Designing an antibody Fv against a bacterial Activator of Hsp90 ATPase 1 family protein

Our target is an Activator of Hsp90 ATPase 1 family protein: MKKSVITATLKTDIKKVWEVVTNNNEYEWRSDLSKIDVSADGNSFMEYTKDNFTTEFNITLKKPYERYEFDMTNKNMKGHWIGVFTPVNNGTKIEFTEEVSVNNPLMNLFAGLYIKKQQLVYIADLRKKLDEI

Our starting Fv, numbered sequentially along each chain: VH: EVQLVESGGGLVQPGGSLRLSCAASGFTVSSYTMHWVRQAPGKGLEWVGALYRNGSADYNSNLKSRFTISRDTSKNTVYLQMNSLRAEDTAVYYCAREIPKLGLHILPYWGQGTLVTVSS VL: DIQMTQSPSSLSASVGDRVTITCRASESIDVFLSWYQQKPGKAPKLLIYNAKSLYSGVPSRFSGSGSGTDFTLTISSLQPEDFATYYCKQDLSRRHTFGQGTKVEIK

In silico complex, binder last:
């Protein structure tokens, strides 16, 4: 089990931050993805990367403007994601936690760096989408 | 054995167009992210763009409107189409292949480069 | 785009010297930085990735360190074949950027 936590303080209002993070139908701001397929009931989605990897996500908690959680599974790993949103002066504080178990022991050596990289790319993309950088 | 061989460079007038080729052997080009990197004489390396496994591309923001990266999988070849060429596009153009692991965007495999000279 | 600034632009050194080259990113790139060596007329050669990991076949006299914005490439005992230009590249953003290069010359 590998755990990675990233925090950031955004200058954007919490409602806008929440809407961008949780709207799986608008994903062009994600530099690593080619597509997201959202289920008919909105409770799950499939992410496709530009490298043709697919990951299935199942939403487990959605508490508007506070907390967003989902499980994730692909052929190489399974995991859980937790997003915490807190209003702060002139913006929003976010704390995203990712917990991952990899199936292949060799991939364990790289899983921590991979998760951290994905989190950093996500935050950079989010800041760009919000016009903060 | 991984090999990349660039071709198609030469002398071209300003405003002209040129298509560079990167012939690959030892792997299938559609299975890897492929990059173009250029180097003007006496200058440093400049990333031009990349073509991802799914066929989409990203470009250096200063070059996006004039340059296009594509591939032909039947010929196992990646292309760089350059339009509206300017003197500052004079450079050696390299193609490079990414390692296909864990979103690791490093470039261990390079071709020998092909020289493009934009001059009247 | 993330700007990469190398220091020094050039240096002169003798065989056996310890050489240190620095690279600074305009914003944090964590450990996602690679180092390349280029000799005149040749394509670049990958030396180090993820700030400190030595690529296969690269001599152990090369080492890397750093995280965040500040990174260092060290050659512990310079050899004749190490006279070259060295580039860092940030690997966090898909819009890759190189440093301007550091030329290591024979003294």
């Amino acid at each position: 089990m590998k755990k990675s936590v990233i925090t950031a303080t955004l200058k954007t209002d919490i409602k806008k931050v929440w809407e961008v993070v949780t709207n799986n139908n608008e994903y062009e701001w994600r530099s690593d993805l080619s597509k997201i397929d959202v289920s008919a009931d909105g409770n799950s989605f499939m992410e496709y990367t530009k490298d043709n990897f697919t990951t299935e996500f199942n939403i487990t908690l959605k508490k508007p403007y506070e907390r967003y959680e989902f499980d994730m599974t692909n052929k190489n790993m399974k995991g859980h994601w937790i997003g915490v949103f807190t209003p702060v002066n002139n913006g929003t504080k976010i704390e995203f936690t990712e917990e991952v178990s990899v199936n292949n022991p060799l991939m364990n050596l790289f899983a921590g760096l991979y998760i951290k990289k994905q989190q950093l790319v996500y935050i950079a993309d989010l800041r760009k989408k919000l016009d903060e950088i | 054995e991984v090999q990349l061989v660039e071709s198609g460079g030469g002398l071209v007038q300003p405003g002209g167009s040129l298509r560079l080729s990167c012939a690959a052997s030892g792997f299938t080009v559609s299975s890897y992210t492929m990059h173009w990197v250029r180097q003007a004489p006496g200058k440093g390396l400049e990333w031009v763009g990349a073509l991802y496994r799914n066929g989409s591309a990203d470009y250096n923001s200063n070059l996006k409107s004039r340059f296009t990266i594509s591939r032909d999988t039947s010929k196992n070849t990646v292309y760089l189409q350059m339009n509206s060429l300017r003197a500052e596009d004079t450079a050696v153009y390299y193609c490079a292949r990414e390692i296909p692991k864990l979103g690791l965007h490093i470039l261990p495999y390079w071709g020998q480069g092909t020289l493009v000279t934009v001059s009247s | 785009d993330i700007q990469m600034t190398q220091s020094p632009s050039s240096l002169s050194a003798s065989v056996g010297d310890r050489v240190t080259i620095t690279c600074r990113a305009s914003e944090s790139i964590d450990v996602f930085l690679s180092w390349y060596q280029q000799k005149p007329g040749k394509a670049p050669k990958l030396l180090i990735y993820n700030a400190k990991s030595l690529y296969s076949g690269v001599p152990s006299r090369f080492s890397g360190s750093g995280s965040g914005t500040d990174f260092t490439l060290t050659i512990s005992s310079l050899q004749p074949e190490d006279f070259a230009t060295y580039y860092c590249k940030q690997d966090l953003s898909r819009r890759h950027t190189f440093g301007q290069g550091t030329k290591v010359e024979i003294k």

Every structure here, and every verdict on binding, is computed rather than measured.

1. Adding heavy-chain R53K + light-chain D30Y should make binding much tighter, the model says, and this becomes the best design so far. Heavy-chain Lys53 still rests against the target's Asp51, without arginine's hydrogen bond to that backbone. Light-chain Tyr30 gives up a salt bridge to target Lys116 but keeps contact with Lys116 and Leu120, while heavy-chain Leu102 leaves target Met107. Lost contacts hardly explain a gain. Perhaps a ring suits that greasy stretch of helix, but we cannot credit either mutation alone.

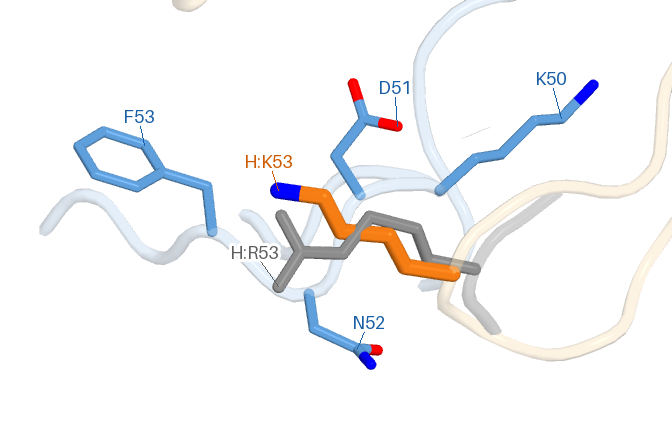
Heavy-chain R53K near target Lys50, Asp51 and Asn52, with the old side chain gray, the new one orange and the target's residues blue. These views use one predicted model apiece and draw its polar contacts as dashes; the text goes by what most predictions agree on, which may be fewer bonds.

2. Our forecast for heavy-chain N54D + D58N with light-chain Y30D: a large loss of affinity. No reliable pose emerges, so we can only ask what was there before. Heavy-chain Asn54 made a backbone hydrogen bond with target Lys50, and Asp58 formed a salt bridge with the same lysine. Neutralizing Asp58 and removing the light-chain ring are both plausible costs.

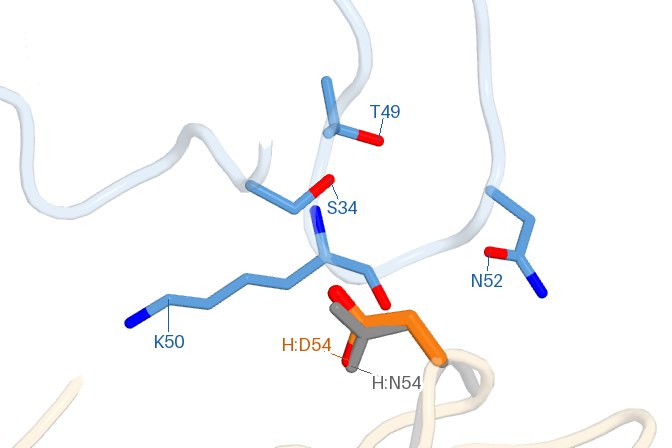
Heavy-chain N54D, laid onto the earlier design's pose, near target Ser34, Thr49 and Lys50.

3. If heavy-chain S56D + light-chain Y30I are introduced, binding is predicted to weaken sharply. Again the model cannot place the antibody with confidence. Heavy-chain Ser56 only grazed target Lys50, whereas light-chain Tyr30 lay across target Lys116 and Leu120. Branched isoleucine may be a poor substitute for a flat ring, though the new aspartate could also be responsible.

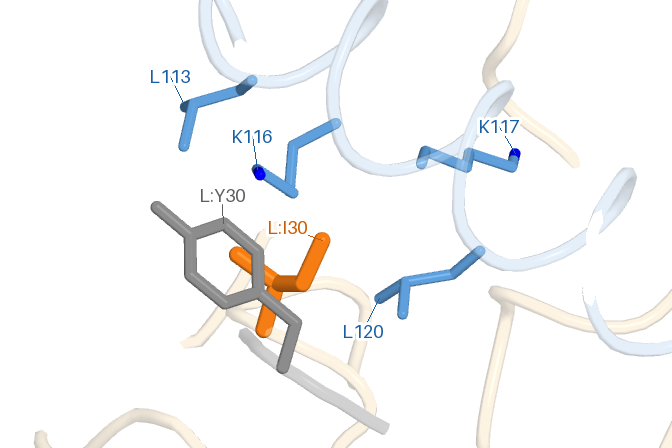
Light-chain Y30I near target Leu113, Lys116, Lys117 and Leu120.

4. Now the binder is changed by heavy-chain N54I with light-chain D91P + L92F. What follows is severe predicted impairment, with no trustworthy pose. Heavy-chain Asn54 sat against target Lys50; in light-chain CDR3, Asp91 brushed target Lys117 and Leu92 nestled against Lys117 and Leu120. Proline restricts the backbone and phenylalanine needs more room, so the loop may no longer fit.

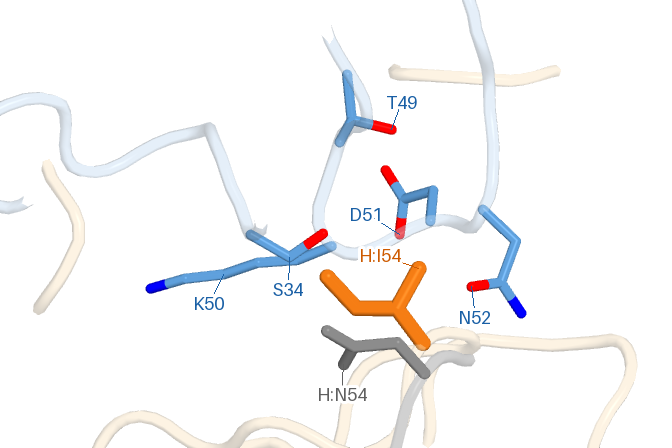
Heavy-chain N54I, laid onto the earlier design's pose, near target Thr49, Lys50 and Asp51.

5. For binding to the target, heavy-chain T33L + D58S is predicted to be strongly detrimental. The pose is again uncertain. Leucine cannot make Thr33's hydrogen bond to target Asp51, and serine cannot make Asp58's salt bridge to target Lys50. That charged loop probably misses its polar partners.

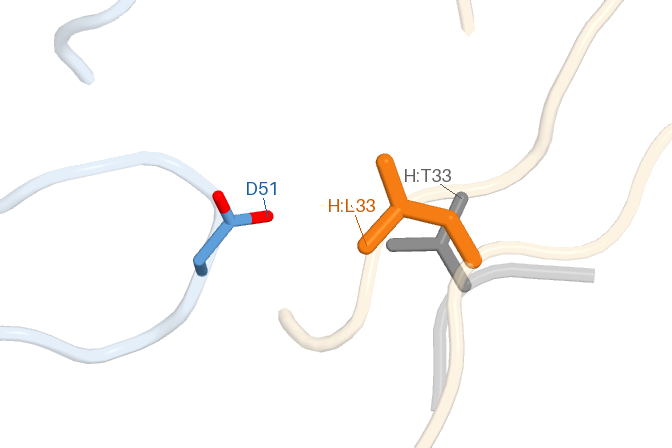
Heavy-chain T33L beside target Asp51.

6. Adding heavy-chain H105D + light-chain Y30F is expected to tighten binding, and we carry both forward. In heavy-chain CDR3, histidine's hydrogen bond to target Lys117 becomes a salt bridge from Asp105. Light-chain Phe30 holds target Lys116 and Leu120 as tyrosine did, so the hydroxyl seems dispensable. Heavy-chain Leu102 loses touch with target Phe53. The new charge pair is the likeliest explanation, though it is not tested alone.

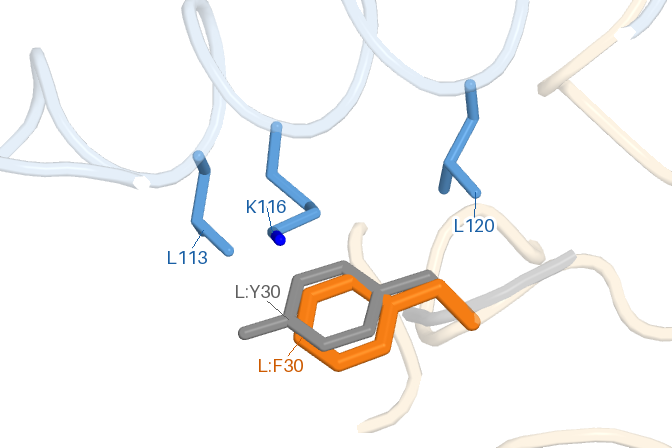
Light-chain Y30F near target Leu113, Lys116 and Leu120.

7. The forecast for heavy-chain Y52M + light-chain R94K: a loss of affinity. Heavy-chain Met52 still leans on target Lys50, but light-chain Lys94 scarcely reaches target Asp51, where arginine made a salt bridge. The bridge from heavy-chain Asp58 to Lys50 also goes, although Leu102 regains target Met107. Keeping the positive charge may not be enough without arginine's reach and shape.

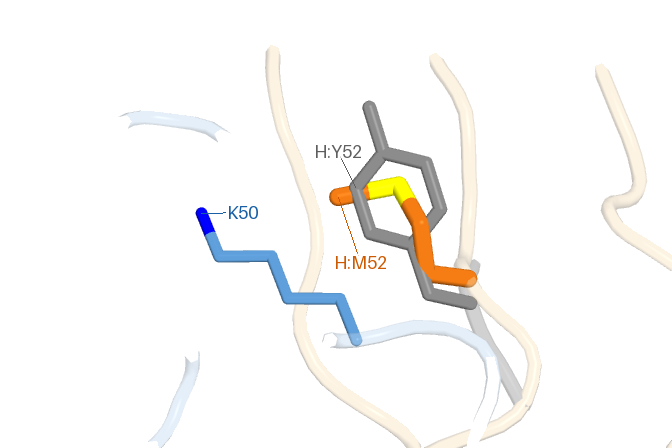
Heavy-chain Y52M beside target Lys50.

8. If we introduce heavy-chain K53R + light-chain F30D, modelled binding weakens greatly. These are the starting residues. Heavy-chain Arg53 stays against target Asp51 but lacks the backbone hydrogen bond that Lys53 now makes with target Lys50. Light-chain Asp30 recovers its salt bridge to target Lys116, and light-chain Phe32 picks up target Leu120. Notice that a restored salt bridge does not rescue the design.

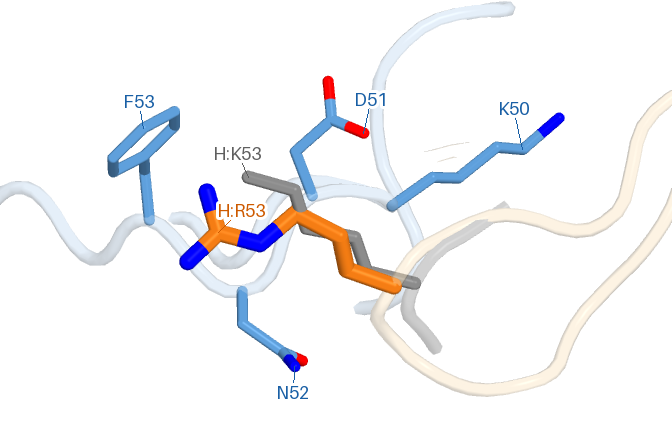
Heavy-chain K53R near target Lys50, Asp51, Asn52 and Phe53.

9. The binder is changed by heavy-chain N54D + K101F + L102P. What follows is no net predicted effect, so we keep the best design so far. Asp54 retains its hold on target Lys50 and adds a hydrogen bond to target Ser34. In CDR3, Phe101, like the lysine before it, finds no lasting contact, while Pro102 keeps target Tyr114 and adds Phe53. The extra contacts bring no evident benefit, but we learn that Asp54 can be tolerated.

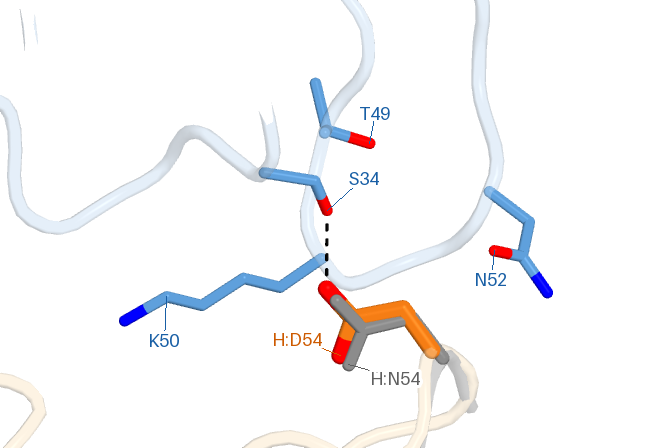
Heavy-chain N54D near target Ser34, Thr49, Lys50 and Asn52.

10. For binding, heavy-chain P100N + K101F + L102P is predicted to be beneficial, and this becomes the best design so far. Phe101 now settles onto target Met107 and Phe110, and Pro102 extends from target Tyr114 to Phe53 and Met107. Nonpolar rings thus cover a nonpolar patch. Residue 100 makes no steady contact before or after, so removing its proline may let the loop reposition. The previous design also carried N54D, however, so that comparison does not isolate P100N.

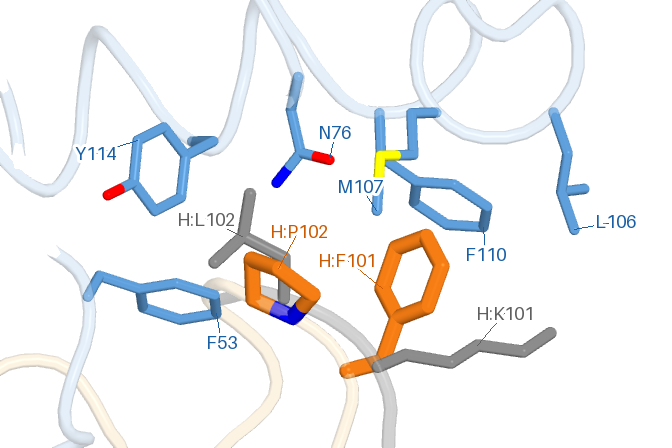
Heavy-chain L102P + K101F near target Phe53, Met107, Phe110 and Tyr114.

11. Adding heavy-chain K53Y + F101Y should, by prediction, make binding much weaker. Tyr53 keeps lysine's contacts and adds target Asn52; Tyr101 keeps phenylalanine's and adds a hydrogen bond to the backbone of target Leu106. But heavy-chain Asn54 comes away from target Lys50, and heavy-chain Glu98 ends up near target Asp51, negative against negative. Those indirect costs may outweigh the additions.

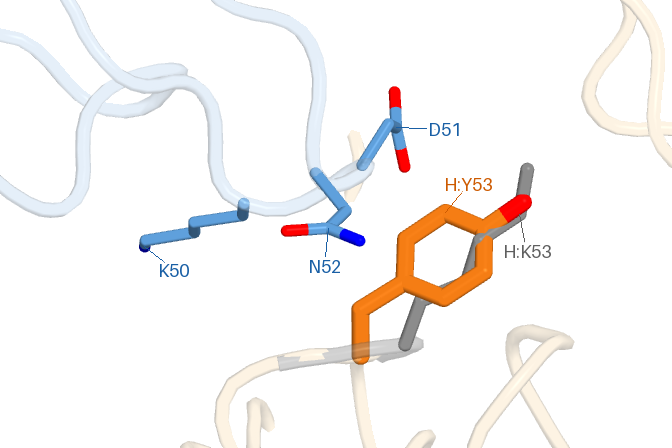
Heavy-chain K53Y near target Lys50, Asp51 and Asn52.

12. Our forecast for heavy-chain D58N + light-chain F30M: lower affinity. Heavy-chain Asp58 by now only skims target Lys50, and asparagine loses even that. Light-chain Met30 meets target Lys116 and Leu120 just as phenylalanine did. The contacts say little here; a flexible chain replacing a ring, or the lost attraction to Lys50, could be the cost.

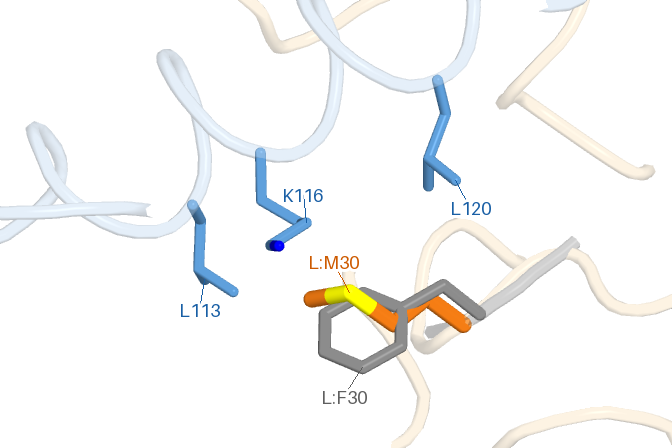
Light-chain F30M near target Leu113, Lys116 and Leu120.

13. If heavy-chain D58Y + light-chain Y49F are introduced, binding is expected to weaken. Heavy-chain Tyr58 loses aspartate's faint contact with target Lys50, and light-chain framework residue 49 just grazes target Phe110 either way. Elsewhere, heavy-chain Thr33 regains a hydrogen bond to target Asp51, but light-chain Arg94 loses its salt bridge there, and light-chain Arg95 approaches the like-charged target Lys128. Poorer charge matching may explain the decline.

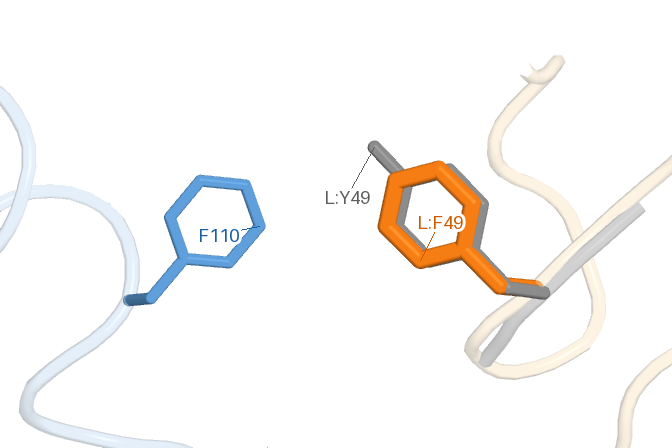
Light-chain Y49F beside target Phe110.

14. The binder is changed by heavy-chain D105H + light-chain N50Q. What follows is predicted impairment. The heavy-chain salt bridge to target Lys117 reverts to a hydrogen bond, while light-chain residue 50 stays at the fringe of target Leu113. Light-chain Leu92 gains target Val121, but in the heavy chain, Lys53 and Gly103 lose their backbone hydrogen bonds and Pro102 slips off target Met107. This fits a preference for aspartate opposite Lys117, without proving it.

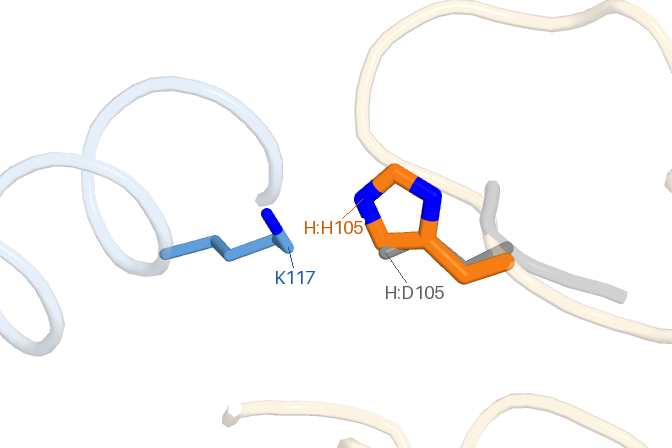
Heavy-chain D105H beside target Lys117.

The best overall is design 10, with heavy-chain R53K + P100N + K101F + L102P + H105D and light-chain D30F. It has a confidently modelled interface and is predicted to bind far better than our starting point.

Here is its sequence: VH: EVQLVESGGGLVQPGGSLRLSCAASGFTVSSYTMHWVRQAPGKGLEWVGALYKNGSADYNSNLKSRFTISRDTSKNTVYLQMNSLRAEDTAVYYCAREINFPGLDILPYWGQGTLVTVSS VL: DIQMTQSPSSLSASVGDRVTITCRASESIFVFLSWYQQKPGKAPKLLIYNAKSLYSGVPSRFSGSGSGTDFTLTISSLQPEDFATYYCKQDLSRRHTFGQGTKVEIK

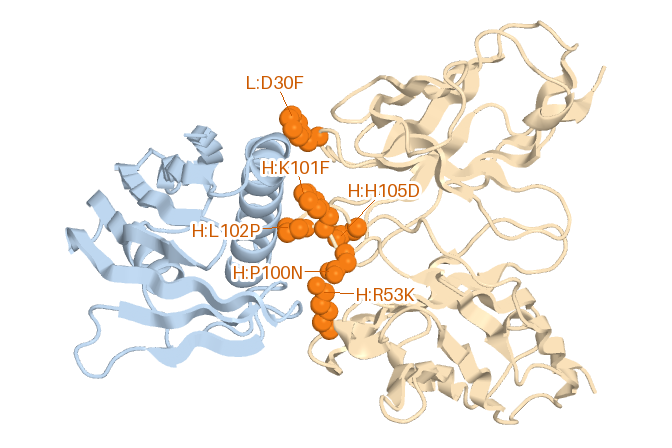
The whole final complex, with the target pale blue, the binder pale orange and side chains that differ from the start as orange spheres.

So what does this target want? Remembering that these mutations always came in groups, we can say the predictions favor nonpolar rings on its helical surface: heavy-chain Phe101 and Pro102 over target Phe53, Met107, Phe110 and Tyr114, and an aromatic light-chain residue 30 over target Lys116 and Leu120. Light-chain Phe32 and Leu92 extend that cover. For target Lys117, they favor an acid at heavy-chain 105, with backbone hydrogen bonds from heavy-chain Gly103 and light-chain Asp91. At the target's Lys50 and Asp51 loop, they favor heavy-chain Tyr52, Lys53 and Asn54, with light-chain Arg94 supplying the salt bridge.

The predictions argue against giving up the ring at light-chain 30, putting arginine or tyrosine at heavy-chain 53, or bringing like charges together. Every design that replaces heavy-chain Asp58 also fares worse, even when its contact is faint. And an extra hydrogen bond or salt bridge is no reason to expect tighter binding if the neighboring contacts suffer for it.